# Substitutions in a minibinder against Campylobacter ferrous iron transport protein A

Target, ferrous iron transport protein A: MTLDLLENGQMAKILNFNVTERLLERFFSLGLSKFKTIKKIESSLGSSTILIECNRMCLMLRYDEAKSIEVERI

Starting binder: QDRVKREPLGVLVERIGKYRLRVENLDTGEVVDLTVPKDARPDDPAVLSDDPDLRITAWITEDNDLILFILRKSTGWTIQLLFPLNQ

The predicted pose of the binder on its target:
Amino acid sequence: MTLDLLENGQMAKILNFNVTERLLERFFSLGLSKFKTIKKIESSLGSSTILIECNRMCLMLRYDEAKSIEVERI
Amino acid sequence: QDRVKREPLGVLVERIGKYRLRVENLDTGEVVDLTVPKDARPDDPAVLSDDPDLRITAWITEDNDLILFILRKSTGWTIQLLFPLNQ
């Protein structure tokens, strides 16, 4: 499944990144990688952005970026 | 107005204008109104506030997104919020 399909509070493991190189570099600099566990916190009104938490970091993603991240719900 | 409360960071962030943000430190109750410079870039981000507990920086991406980065120094928690400037 993709990250955008998570419900608020659901946890998942990152399986793959199908994103631009710029976004991938941003993820790596923040400590995100394959097999990290993340939690979906919320999405914005109108579903333009999604907030996730990983370790001590919260990251807000565009909805189309979240669609490009494969996850496995835990 | 979009409001974003972030536990465990302990802040409340509200967009109060196109380039203006209001950040409340929920630990102290202090509120600051911040203006993001239109020329802040990812490789030269603007330091909007840097007190003993919170460091707040911001920049505008090439996709015209306003990024707000907040570090709580006491816990090491960070948050990176995104506010689209295209509407």

All structures and effects on binding described here were computed, and none was tested experimentally.

## Variant 1: W77A

Predicted affinity after W77A stood far below that of the starting design. In binder strand 8, W77 had rested against target E53 and R56, and with alanine the model found no reliable binding arrangement. A methyl group probably could not replace the broad surface that the indole ring offered those long side chains.

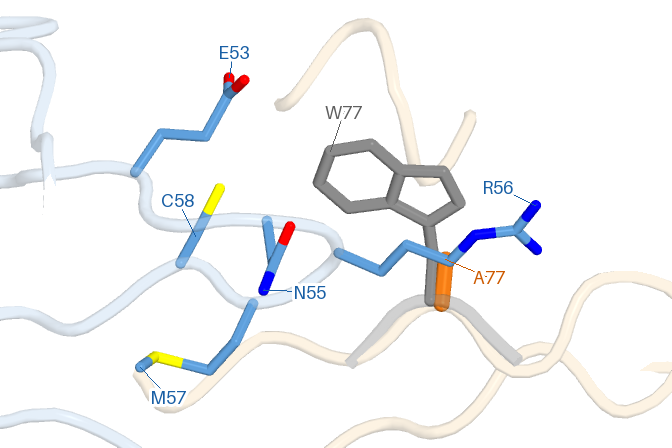
W77A laid onto the earlier design's pose, with the old side chain gray, the new one orange, and target E53, N55, R56, M57 and C58 blue. Here and below, any dashes link polar atoms that lie close in one sampled model; a bond that most other predictions lack is treated as absent in the text.

## Variant 2: D63R

D63R likely favored complex formation. The binder's loop aspartate had formed a salt bridge with target R22. Arginine instead paired with target D64 and lay against target R62, while binder L81 gained contact with target M60. These gains apparently outweighed both the lost bridge and the closeness of two positive charges. This variant became the current lead.

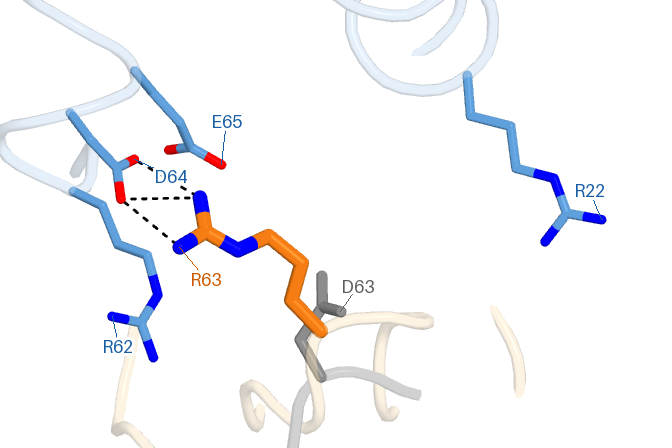
D63R with target R22, R62, D64 and E65.

## Variant 3: P42E

The P42E variant gained predicted affinity. Binder P42, in a loop, had made no steady target contact, and glutamate only grazed target R26. Elsewhere, binder R6 gained a salt bridge with target E53 and packing against C58, while binder Q80 lost its hydrogen bond to target R26. The benefit may have come from charge attraction or a freer loop. The current lead now carried D63R/P42E.

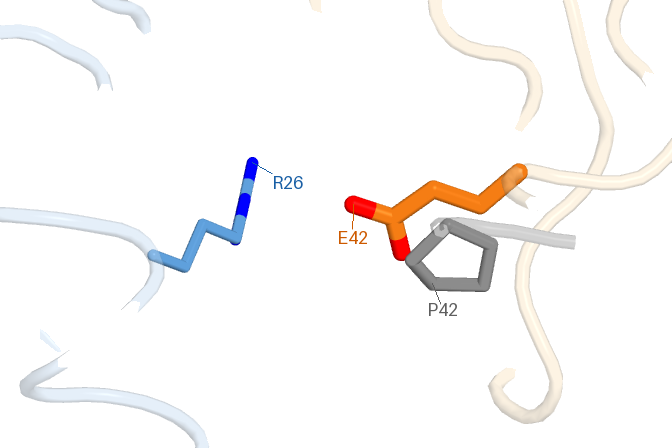
P42E with target R26.

## Variant 4: R6I

With R6I, modeled binding got worse. In binder strand 1, R6 had contacted target I41 and C58 and paired with E53, whereas isoleucine only brushed target L51 and C58. New contacts from binder V4, W77 and Q80 did not compensate, suggesting that arginine's reach or charge mattered.

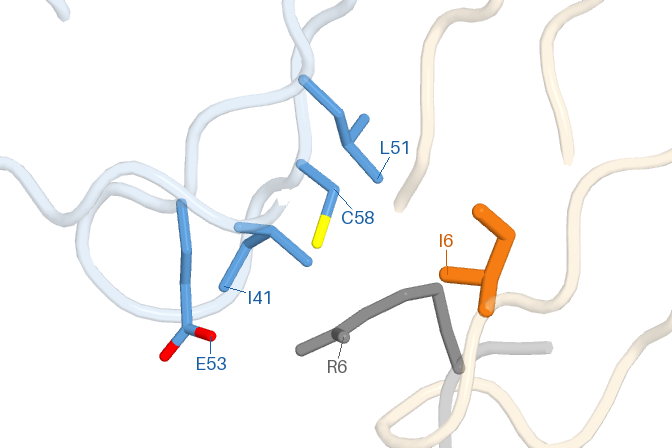
R6I with target I41, L51, E53 and C58.

## Variant 5: R6K/W77R/I79V

Computed affinity after R6K/W77R/I79V fell far below that of the current lead. Binder K6 lost arginine's contacts and scarcely reached target E42 and L51. Binder R77 traded tryptophan's packing for a salt bridge with target E53, V79 in strand 8 kept its contact with target C58, and binder R63 added a bridge to target E65. Losing the ring was a plausible cause, given W77A, but the three effects could not be separated.

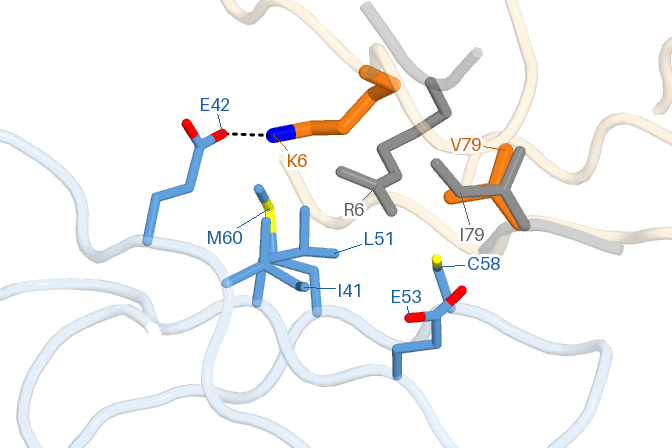
R6K and I79V with target I41, E42, L51, E53, C58 and M60.

## Variant 6: R20T

R20T likely left complex formation about unchanged. Neither arginine nor threonine at this position in binder strand 3 made a lasting target contact, which probably explained the tolerance. The current lead kept R20.

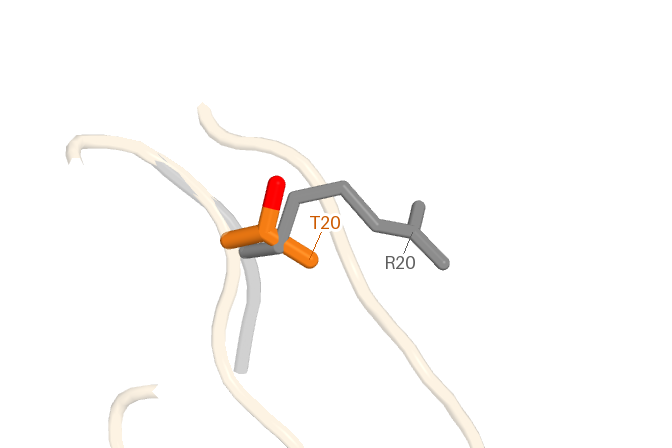
R20T, with no target residue close enough to be drawn.

## Variant 7: T78D

The T78D variant lost a great deal of predicted affinity. Binder T78, in strand 8, had made backbone hydrogen bonds with target R56 and C58. Aspartate kept them and added contact with target M57, so the contacts did not explain the loss. One possibility was that β-branched threonine supported the strand better than an acidic residue.

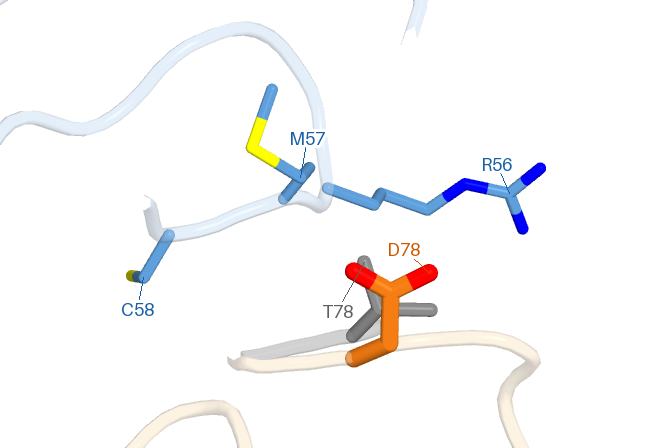
T78D with target R56, M57 and C58.

## Variant 8: W77N

As for W77N, predicted binding got much worse. Asparagine barely reached target R56, where tryptophan had covered both E53 and R56. Binder R6 also lost its contacts with target E53 and C58. The small amide seemed unable to replace the ring, which may also have helped position R6.

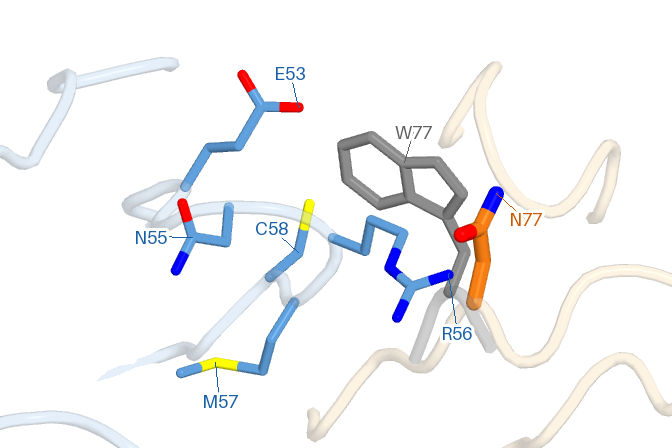
W77N with target E53, N55, R56, M57 and C58.

## Variant 9: W77K

Expected affinity after W77K stood far below that of the current lead. Lysine only skimmed target R56 and formed no bridge with E53, and binder R6 again let go of target E53 and C58. Binder E62 gained packing against target R22 and binder R63 paired with target E65, but neither appeared to make up for the missing aromatic surface.

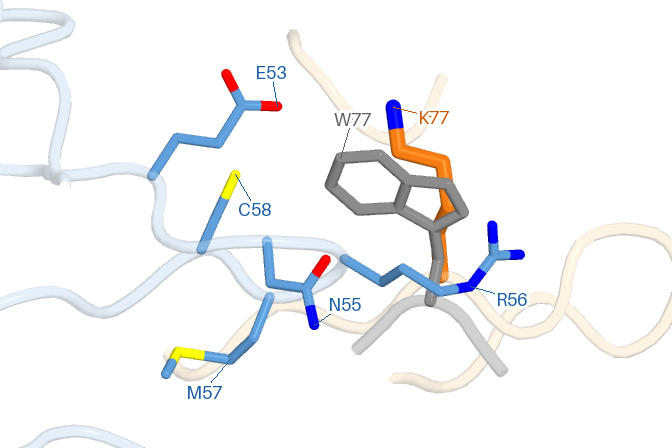
W77K with target E53, N55, R56, M57 and C58.

## Variant 10: R6M

R6M likely disfavored complex formation. Methionine settled against target L51 and C58, and binder W77 picked up target M57, but arginine's contacts with target I41 and E53 were gone. Both hydrophobic replacements had now fallen short, suggesting that packing alone could not replace the salt bridge.

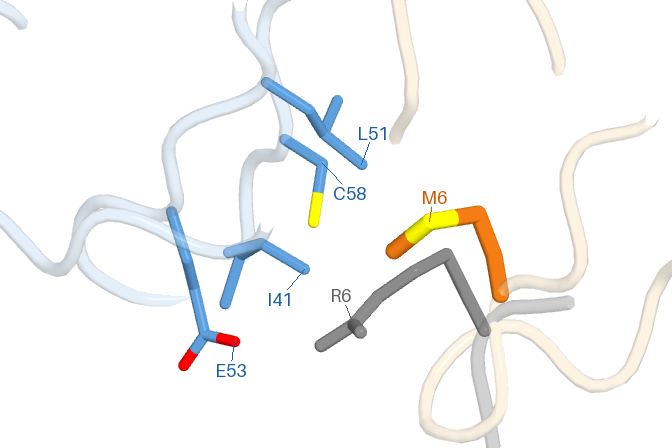
R6M with target I41, L51, E53 and C58.

## Variant 11: L81E

The L81E variant suffered a large loss of modeled affinity. Leucine in binder strand 8 had lain against target M60, which glutamate hardly touched. The binder shifted on the target, and its R6 lost contact with target E53 and C58. A carboxylate was probably a poor partner for the nonpolar methionine.

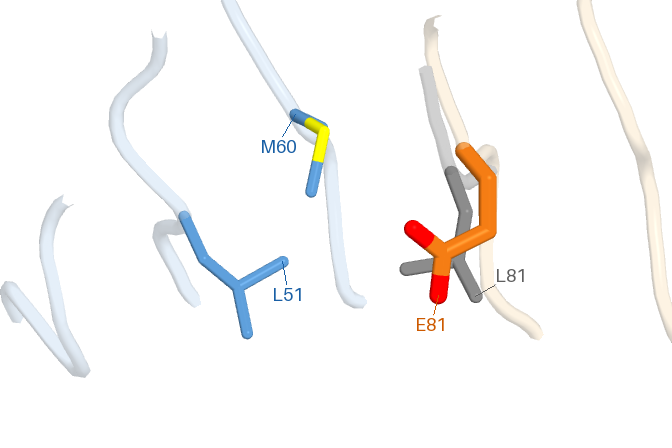
L81E with target L51 and M60.

## Variant 12: E42D/D53N/W77R

With E42D/D53N/W77R, computed binding got far worse. Binder D42 exchanged a glancing contact with target R26 for a salt bridge with R22, and binder loop position 53 stayed out of the interface. Binder R77 paired with target E53 and leaned on R56. Binder R63 gained a bridge to target E65, while binder R6 lost target E53 and C58. The result fitted the other losses of W77, although no substitution was isolated.

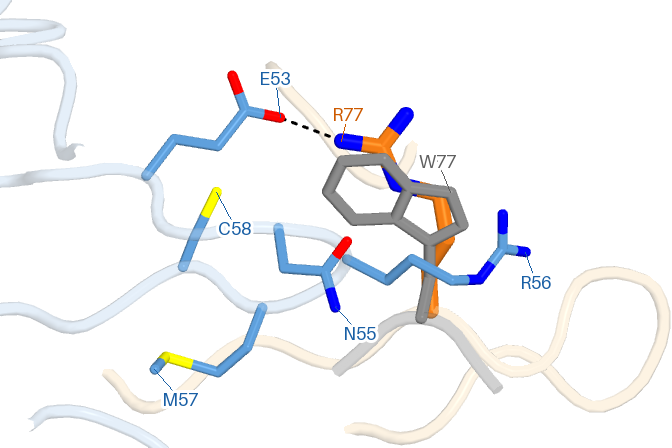
W77R with target E53, N55, R56, M57 and C58.

## Variant 13: D65I

Predicted affinity after D65I dropped far below that of the current lead. In binder strand 7, D65 had formed a salt bridge with target R62, and with isoleucine the complex could not be modeled confidently. The acid may have been needed to balance target R62, particularly with binder R63 nearby.

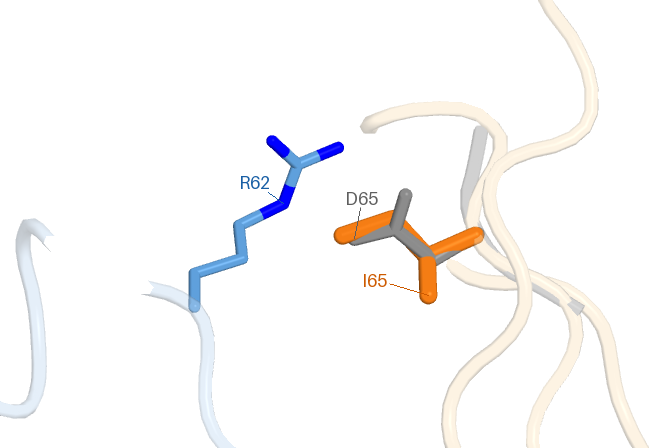
D65I laid onto the earlier design's pose, with target R62.

## Variant 14: R63K/I79K/Q80M

R63K/I79K/Q80M likely disfavored complex formation strongly. Binder R63 had engaged target R62 and D64, and binder I79 had covered target C58. Binder Q80 had touched target L30 and L59 while pairing its backbone with C58 and M60. The variant had no dependable placement. A charge beside target C58 may have been costly, but no single substitution could be blamed.

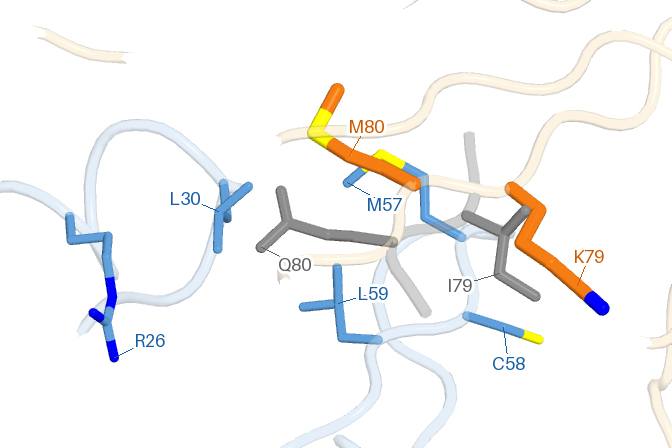
Q80M and I79K with target R26, L30, M57, C58 and L59.

## Variant 15: L82W

The L82W variant lost predicted affinity by a wide margin. In binder strand 8, L82 had fitted against target M60 and R62, and tryptophan left the binding arrangement uncertain. The rigid ring was probably too bulky for a space that suited leucine.

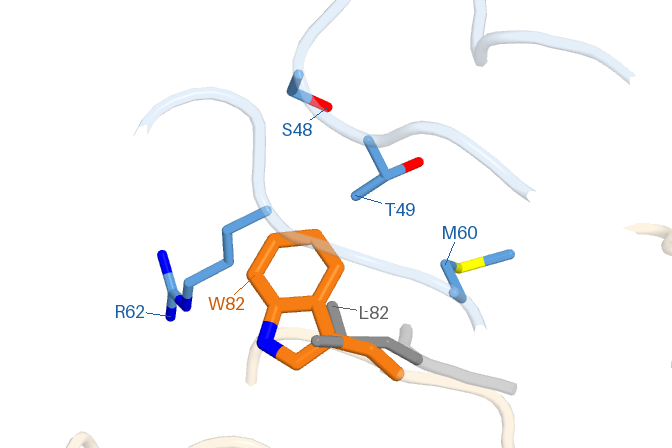
L82W with target S48, T49, M60 and R62.

## Variant 16: R20T/T61D/Q80E

When it came to R20T/T61D/Q80E, predicted binding got better. In binder strand 6, D61 formed a salt bridge with target R62, where threonine had made no steady contact. Binder E80 no longer touched target L30 but paired with R26, keeping the backbone bonds and the contact with target L59. Binder T20 stayed out of the interface and had been neutral alone, so one or both acids probably supplied the gain. All three substitutions entered the current lead.

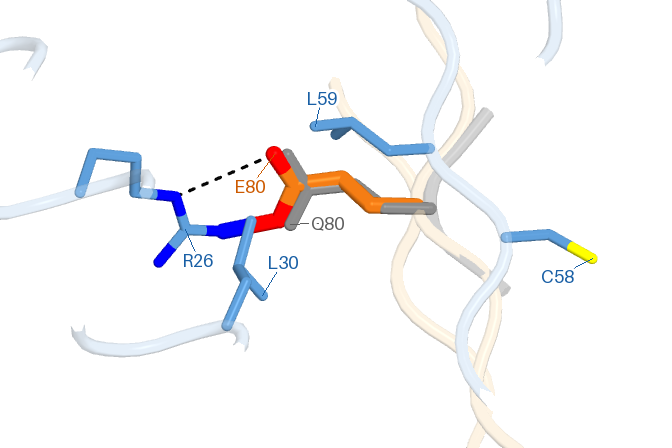
Q80E with target R26, L30, C58 and L59.

## Variant 17: T78E

Modeled affinity after T78E stood far below that of the current lead. Binder T78 had paired its backbone with target R56 and C58, and glutamate yielded no trustworthy complex. Both acids had now fared badly here, perhaps because of their charge or the loss of threonine's preference for strands.

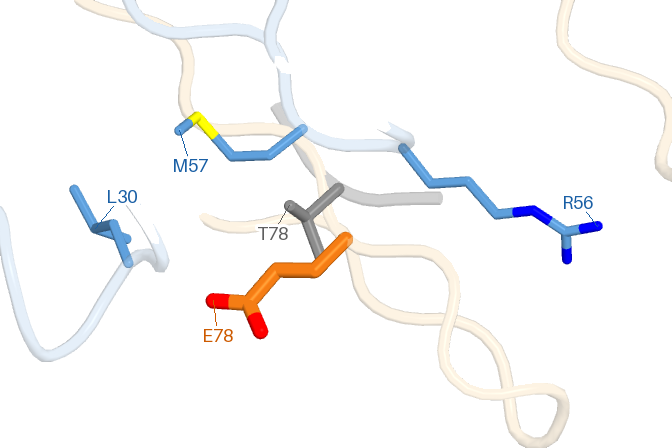
T78E laid onto the earlier design's pose, with target L30, R56 and M57.

## R20T/P42E/T61D/D63R/Q80E

The best design overall carried these five substitutions and was predicted to bind far better than the starting design. In its confidently modeled interface, binder E42 and E62 both formed salt bridges with target R22, and binder W59 rested against target R26.

Final binder: QDRVKREPLGVLVERIGKYTLRVENLDTGEVVDLTVPKDAREDDPAVLSDDPDLRITAWIDERNDLILFILRKSTGWTIELLFPLNQ

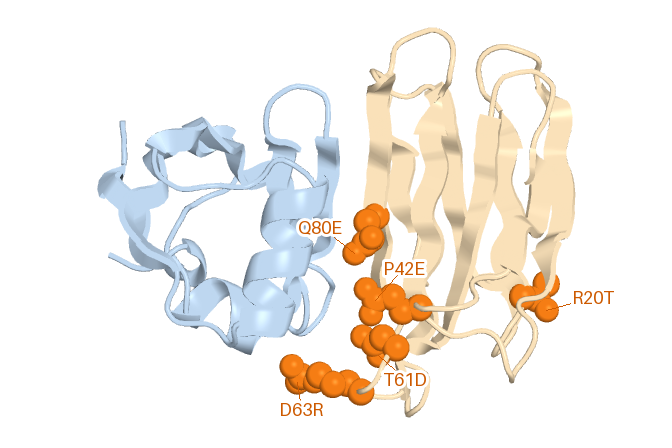
The final complex, with the target pale blue, the binder pale orange, and side chains that differ from the start as orange spheres.

## What this target wants from a binder

The predictions favored a binder strand that paired its backbone, at positions 78 and 80, with target R56, C58 and M60. Along it they favored a large aromatic ring at W77, threonine at 78, and medium-sized hydrophobic side chains at L81 and L82 against target M60. Binder I79 covered target C58, though it was never varied alone.

Around that strand, the models favored complementary charges: binder R6 toward target E53, binder R63 toward target D64, and binder acids at 42, 61, 62, 65 and 80 toward target R22, R26 and R62. Among those acids, only E42 and D65 were supported by single substitutions.

The predictions argued against small or charged replacements for binder W77, acids at 78 or 81, tryptophan at 82, and hydrophobic replacements for R6 or D65. New salt bridges did not rescue variants that had lost the ring at 77.